Design review of a minibinder against a STAS-like domain-containing protein from Pseudomonadota

Target sequence: MSEFNIGTQFSNEPSARFYRDTGARSGEAFREDHLRKLIADLQPGEKITFILDDDVDTYGSSFLTEGFAGMVKYGYIEANELLSKIDFSYTDEDYEFYEERVRKYIKEAKFNSKPYVATEFKR

Starting binder sequence: SKLSKAERKAKRKVDRFVFEIMEKLSKEEAIKIIKKMIKIYKEAEKKGINRELSREFVKIAENELDVVLNS

The two are predicted to dock like this:
Amino acid sequence: MSEFNIGTQFSNEPSARFYRDTGARSGEAFREDHLRKLIADLQPGEKITFILDDDVDTYGSSFLTEGFAGMVKYGYIEANELLSKIDFSYTDEDYEFYEERVRKYIKEAKFNSKPYVATEFKR
Amino acid sequence: SKLSKAERKAKRKVDRFVFEIMEKLSKEEAIKIIKKMIKIYKEAEKKGINRELSREFVKIAENELDVVLNS
């Protein structure tokens, strides 16, 4: 069983789509630096559970779309397969909205419909 | 500065509103509304009306606006 705490292991202020927007807090950074490996390292039948409500007040639609649904859009994984490998944890009912949107964006994403081109600022 | 529980919930309400206008309206209409939100909350911030919360609302809206404009 795997857990990933977005607030404490990624950022307490996840925001926007690309490195050029918010750098290491962006959806691109979450996907490329964390989510790809988290999914790839799962054992057959295993899920990764994302803790949503630990020190994160909000998630933007752009962050959730580029982070989670970007996995499908850039051809890393099919939508149904990704949905089968993720779960969410929160105690505040406000965060149910974010889970619902992540699942919606993944379902709506078109597999391998756009090539990934890194937008990272040089370090 | 640390926001109250009620203020953090207000941030989520604004955030949800931005999600919904992005989903339900055309790109052009959503941009117009988001720009109005930014203007209103920047003015509130300048006037000292809920300064820190208004600043947070501006950040939420500006992040989405930049993405929409560049998408």
């Amino acid at each position: 069983m795997s857990e990933f705490n977005i607030g404490t292991q990624f950022s307490n202020e996840p925001s926007a789509r690309f490195y050029r927007d918010t750098g290491a807090r962006s959806g691109e950074a979450f996907r490329e630096d964390h989510l790809r490996k988290l999914i790839a390292d799962l054992q057959p039948g295993e899920k990764i559970t994302f803790i949503l409500d630990d020190d994160v007040d909000t998630y933007g639609s752009s962050f959730l779309t580029e982070g989670f649904a970007g996995m499908v859009k850039y051809g890393y994984i099919e939508a149904n397969e990704l949905l089968s490998k993720i779960d969410f944890s929160y105690t505040d009912e406000d965060y149910e909205f974010y889970e619902e949107r992540v699942r919606k964006y993944i379902k709506e994403a078109k597999f391998n419909s756009k090539p990934y081109v890194a937008t990272e600022f040089k370090r | 500065s640390k926001l109250s529980k009620a203020e953090r919930k207000a941030k989520r309400k604004v955030d949800r509103f931005v999600f919904e206008i992005m989903e339900k309206l055309s790109k052009e209409e959503a941009i117009k509304i988001i720009k109005k939100m930014i203007k209103i909350y920047k003015e509130a911030e300048k006037k000292g009306i809920n300064r820190e919360l208004s600043r947070e609302f501006v950040k939420i809206a500006e992040n989405e606006l930049d993405v929409v404009l560049n998408s």

All structures and outcomes here came from computed predictions of the interface, and none was measured.

1. The first candidate carried p.Arg12Asp in binder helix 1. Arg12 had formed salt bridges with target Asp92 and Asp94, hydrogen-bonded to Tyr95 and the Asp57 backbone, and rested against Tyr98. Predicted binding was far weaker than for the parent, the starting design. The binder shifted its pose, with Asp12 against target Thr58 and hydrogen-bonded to Tyr98. A short, negative side chain probably could not occupy a site flanked by aspartates.

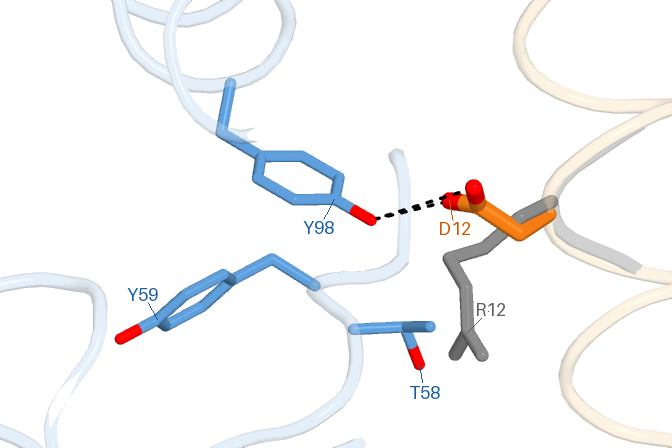
The p.Arg12Asp site, with the old binder overlaid on the new pose, shows the old side chain in gray, the new in orange, and target Thr58, Tyr59 and Tyr98 in blue. These views use one predicted model apiece and draw its polar contacts as dashes; the text follows the consensus of the predictions, so the two can differ.

2. In binder helix 3, p.Asn63Ser shortened a residue that had only grazed target Ser15. The replacement was predicted to be neutral and was not kept. Serine brushed target Ser15 and Ala16, suggesting a peripheral position where neither polar side chain contributed much.

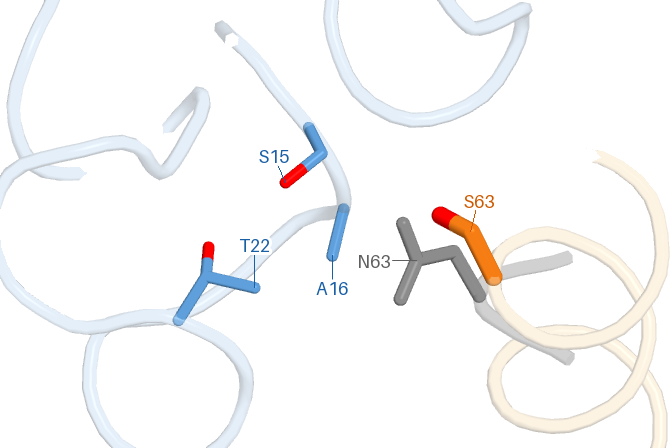
The p.Asn63Ser site is shown with target Ser15, Ala16 and Thr22.

3. This candidate combined p.Glu56Arg and p.Ile60Leu in helix 3. Glu56 had sat near the like-charged target Glu13, while Ile60 had lightly touched target Thr58. The pair came out behind in the prediction and was dropped. Arg56 formed a salt bridge with target Asp57, and Leu60 grazed target Gly60, but binder Lys9 lost its bridges to target Asp92 and Asp94. That loss may have outweighed the new pairing, although neither replacement was tested alone.

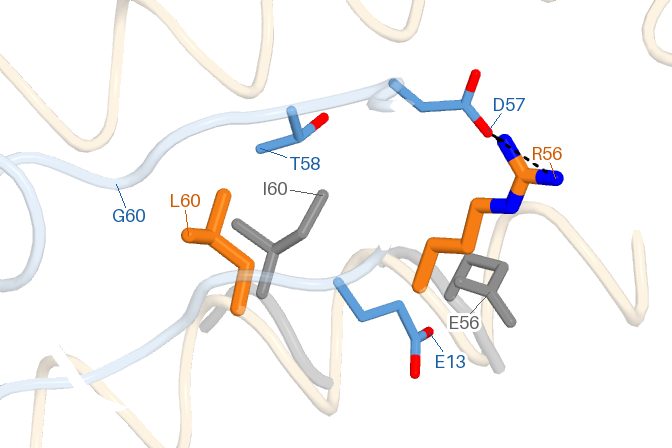
Replacements p.Glu56Arg and p.Ile60Leu appear with target Glu13, Asp57, Thr58 and Gly60.

4. Two binder lysines changed together, through p.Lys9Glu in helix 1 and p.Lys59Leu in helix 3. The first had paired with target Asp92 and Asp94, the second with target Glu13. The modelled interface deteriorated sharply, and the parent stayed. No reliable pose emerged from which to read contacts. Removing both positive charges and placing a carboxylate near aspartates plausibly spoiled the charge match, with each replacement's share unknown.

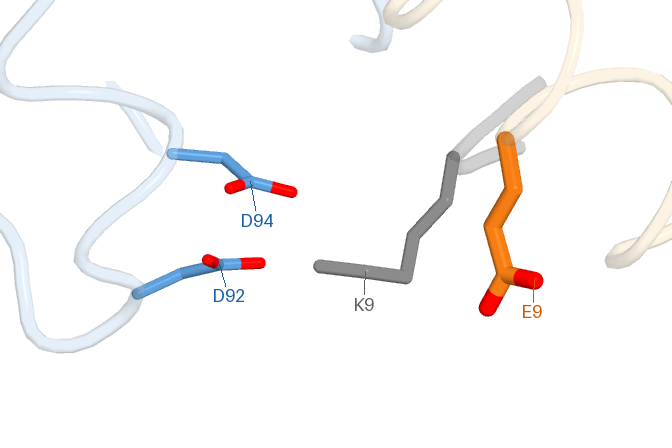
The p.Lys9Glu site is shown with target Asp92 and Asp94.

5. With p.Arg12Glu, glutamate replaced the binder arginine that had engaged target Asp57, Asp92, Asp94, Tyr95 and Tyr98. This was expected to reduce affinity greatly and was discarded. The binder could not be placed with confidence. Since both acidic residues fared badly here, the extra length of glutamate apparently could not offset the reversed charge.

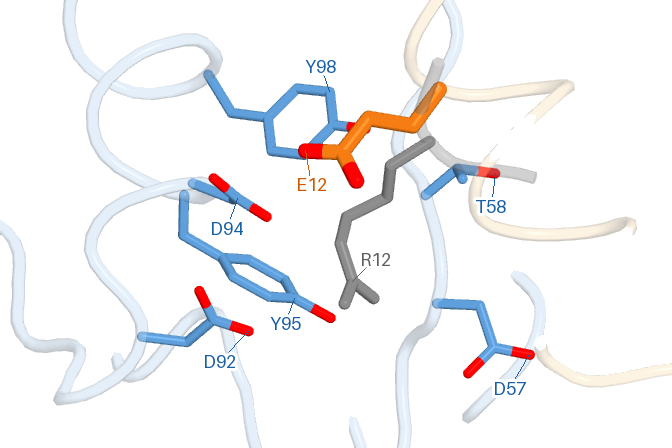
Target Asp57, Asp92, Asp94, Tyr95 and Tyr98 are drawn around p.Arg12Glu.

6. In helix 1, p.Arg8Lys exchanged one basic residue for another. Arg8 had lain against target Asp57 and formed a salt bridge with it. Predicted binding was essentially unchanged, so arginine remained. Lysine kept the packing without the bridge, which suggested that this particular ion pair was dispensable.

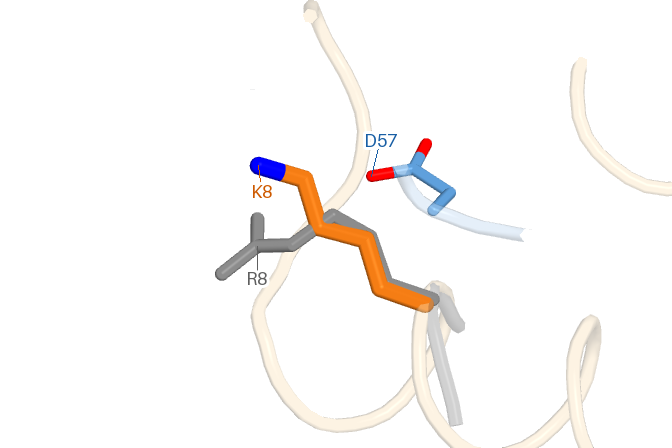
The p.Arg8Lys site is shown with target Asp57.

7. Two helix 3 glutamates were shortened by p.Glu56Asp and p.Glu64Asp. Glu56 had been near target Glu13, and Glu64 had hydrogen-bonded to the backbones and side chains of target Ser61 and Ser62. The combination was predicted to be deleterious and was set aside. Asp56 made no stable contact, and Asp64 bonded only to target Ser61. Binder Asp15 also traded target Thr58 and Tyr59 for Phe97 and Arg101. Shorter reach at position 64 may have displaced the binder, but the pairing left this unproven.

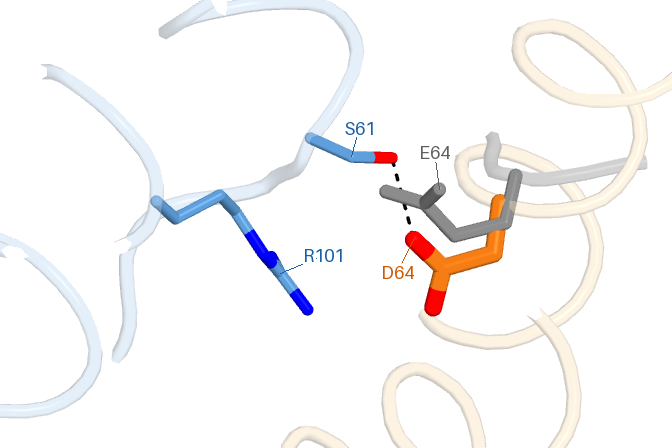
The p.Glu64Asp site appears with target Ser61 and Arg101, with the old binder overlaid on the new pose.

8. Helix 1 received p.Arg16Ile and p.Phe19Ile. Arg16 had leaned on target Phe97, while Phe19 had spread across target Tyr59, Gly60, Ser61, Leu64, Phe97, Tyr98, Arg101 and Tyr105. The modelled interface improved, and this candidate became the parent. Ile16 packed against target Asp94, Phe97 and Tyr98, and Ile19 against only Ser61 and Phe97. Binder Arg8 and Lys13 gained salt bridges to target Asp55 and Asp94, respectively, while binder Asp15 lost its bond to the target Tyr59 backbone. Compact hydrophobic side chains may have seated the helix better on the aromatic patch, though neither replacement could be credited alone.

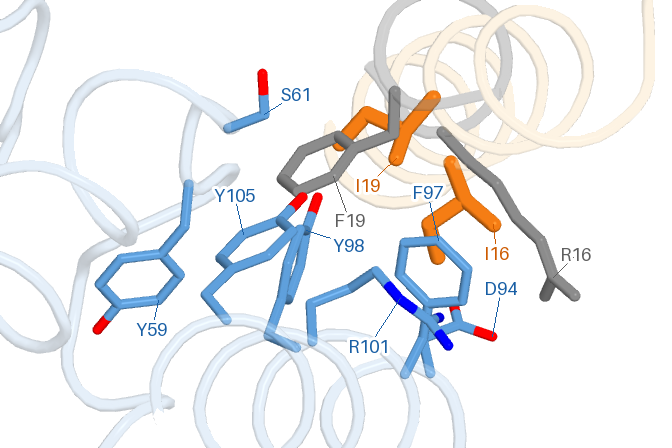
Replacements p.Arg16Ile and p.Phe19Ile appear with target Tyr59, Ser61, Asp94, Phe97, Tyr98, Arg101 and Tyr105.

9. The replacement p.Asp15Asn removed the charge from a helix 1 residue that had touched target Thr58 and hydrogen-bonded to Tyr98. It was expected to enhance affinity and was carried forward into a new parent. Asn15 kept both contacts and restored the hydrogen bond to the target Tyr59 backbone. An amide, able to donate as well as accept hydrogen bonds, probably suited this acidic neighbourhood better than a carboxylate.

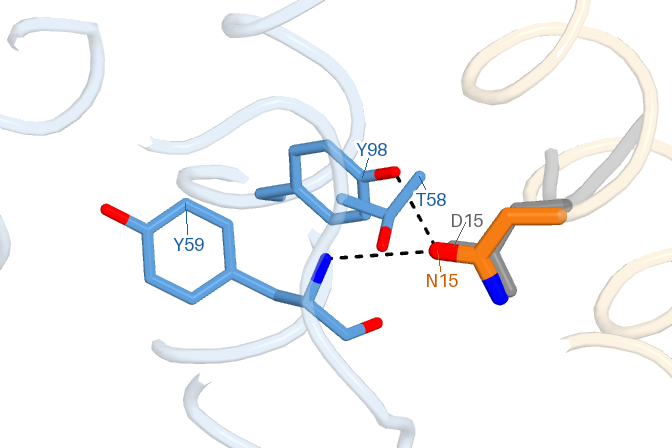
The p.Asp15Asn site is shown with target Thr58, Tyr59 and Tyr98.

10. Also in helix 1, p.Lys13Gln replaced a lysine that had packed and formed a salt bridge with target Asp94. The candidate came out level in the prediction and was not adopted. Gln13 hydrogen-bonded to the same aspartate, perhaps compensating for the lost ion pair.

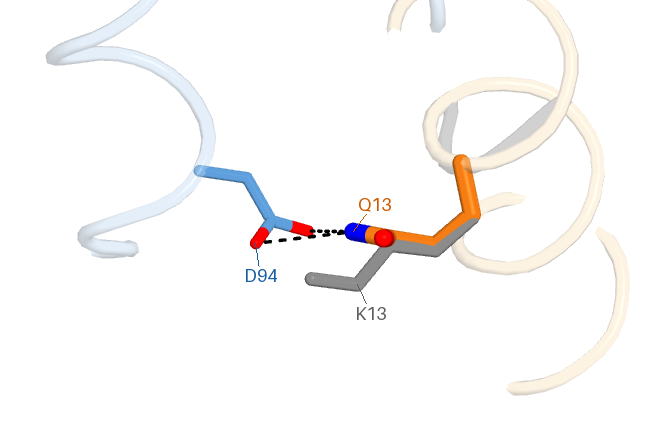
Target Asp94 is drawn beside p.Lys13Gln.

11. This candidate joined p.Ala10Leu in helix 1 with p.Ile60Val in helix 3. Ala10 had made no lasting target contact, and Ile60 had grazed target Thr58. Together they were predicted to be neutral, leaving the parent in place. Leu10 found no partner, and Val60 kept the light touch. Binder Lys11 and Arg12 gained packing on target Thr58 and Asp57, respectively, apparently to little effect.

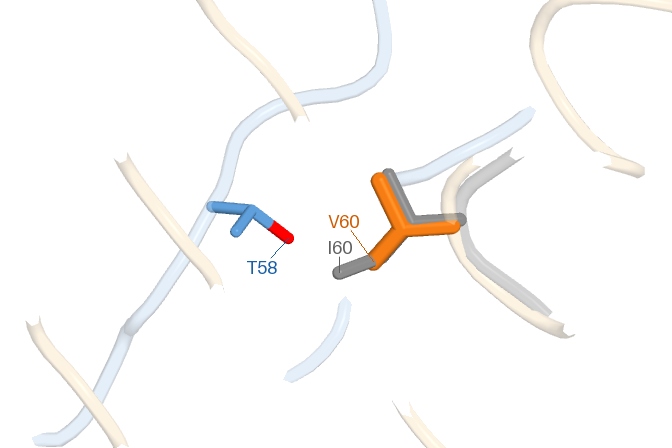
The p.Ile60Val site is shown with target Thr58.

12. In helix 1, p.Met22Ala trimmed a side chain that had just reached target Ser61. Predicted binding stayed about the same, and methionine was retained. Ala22 had no steady contact, while binder Ile16 gained packing on target Asp94 and binder Glu23 a hydrogen bond to target Tyr105. The methionine's contact therefore seemed expendable.

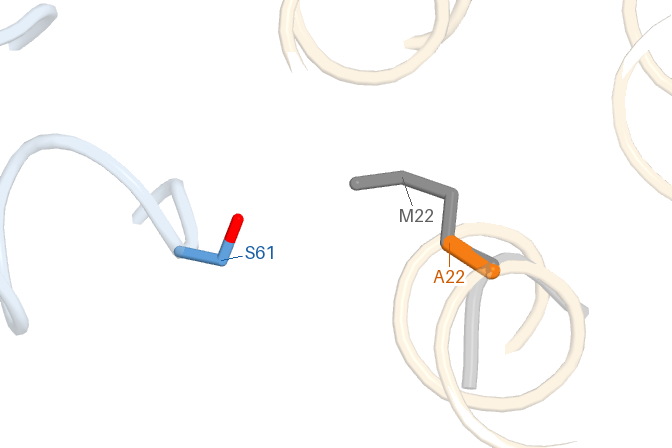
Target Ser61 is drawn with p.Met22Ala.

13. With p.Asn15Thr, threonine replaced the binder amide that had touched target Thr58 and bonded to Tyr98 and the Tyr59 backbone. Predicted binding was weaker, so asparagine stayed. Thr15 hydrogen-bonded only to target Thr58, and binder Arg12 shifted its packing. The shorter, branched side chain probably could not span the gap between the two target tyrosines.

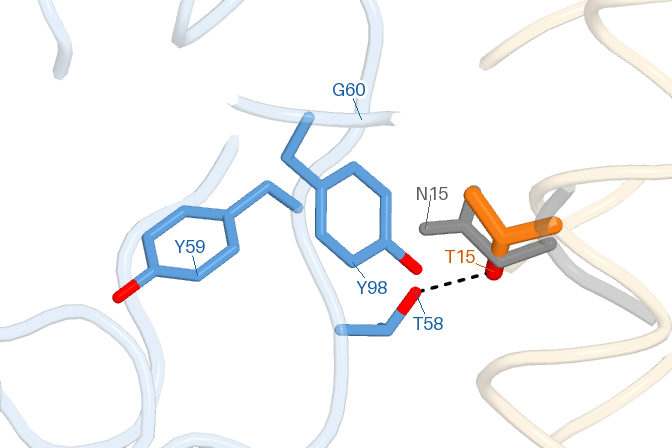
The p.Asn15Thr site is shown with target Thr58, Tyr59, Gly60 and Tyr98.

14. The replacement p.Ile19Arg put a long, charged side chain where isoleucine had rested on target Ser61 and Phe97. The candidate came out far behind in the prediction and was rejected. Arg19 kept both contacts and added a hydrogen bond to target Tyr105, but binder Asn15 lost its bond to the target Tyr59 backbone. A positive charge in a largely aromatic site near target Arg101 was a likely further cost.

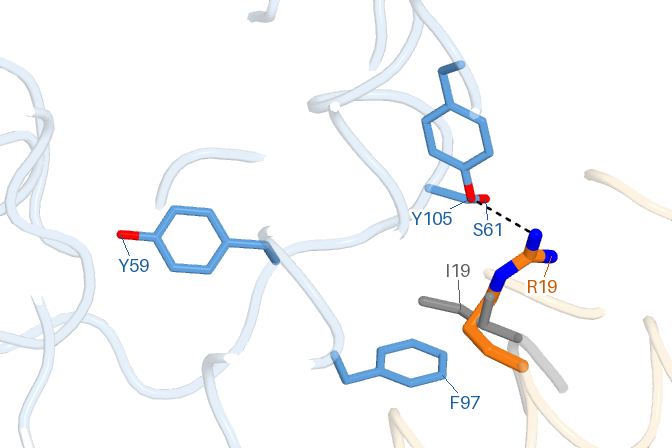
Target Tyr59, Ser61, Phe97 and Tyr105 are drawn around p.Ile19Arg.

15. In helix 3, p.Leu53Ala shrank a residue with no persistent target contact. The replacement was predicted to be neutral and was not taken up. Ala53 likewise had no partner, the probable reason it mattered little, although binder Lys11 and Ile60 gained packing on target Thr58.

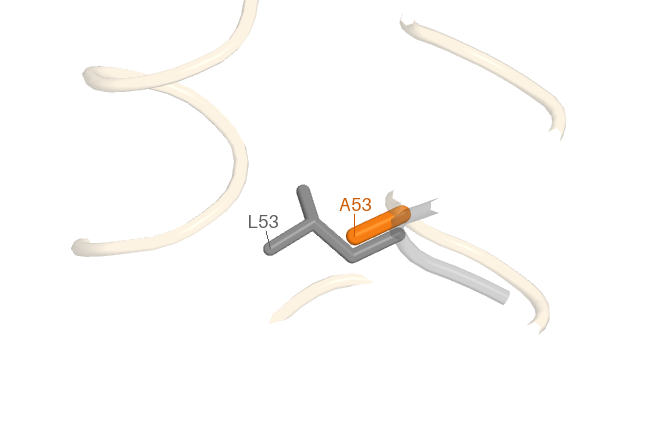
The p.Leu53Ala site is shown, with no target residue near enough to draw.

16. In helix 1, p.Ile16Thr introduced a hydroxyl where isoleucine had lain against target Phe97. Affinity was expected to hold steady, and the parent stood. Thr16 packed against target Phe97 and Tyr98, while binder Lys13 lost its salt bridge to target Asp94. A compact, branched shape seemed sufficient here, even with some polarity.

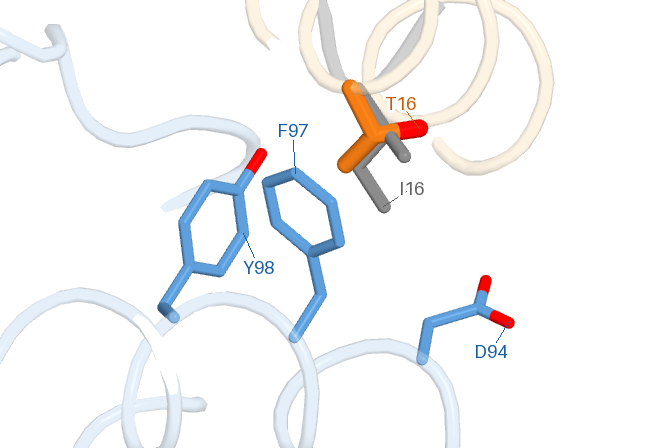
The p.Ile16Thr site is shown with target Asp94, Phe97 and Tyr98.

The best design overall was candidate 9, carrying p.Asp15Asn, p.Arg16Ile and p.Phe19Ile. Its interface was modelled with confidence, and its predicted binding was far stronger than that of the starting design.

Final binder sequence: SKLSKAERKAKRKVNIFVIEIMEKLSKEEAIKIIKKMIKIYKEAEKKGINRELSREFVKIAENELDVVLNS

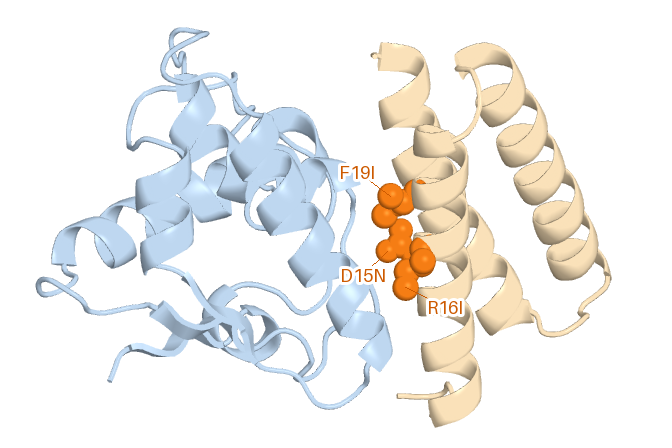
The whole final complex shows the target in pale blue, the binder in pale orange, and side chains that differ from the start as orange spheres.

The predictions favored a basic helix 1 facing target Asp57, Asp92 and Asp94, centred on binder Arg12 and accompanied by Arg8, Lys9, Lys11 and Lys13. They preferred asparagine at binder position 15, linking the target Tyr59 backbone to Tyr98, and compact side chains over target Phe97: isoleucine at binder position 19, with isoleucine or threonine at 16. In helix 3 they supported keeping Lys59 opposite target Glu13 and Glu64 at target Ser61, though both were changed only in paired replacements. Binder positions 8, 10, 13, 22, 53 and 63 tolerated the replacements tried. The predictions weighed against acidic residues at 12, threonine at 15, arginine at 19 and, less certainly, glutamate at 9.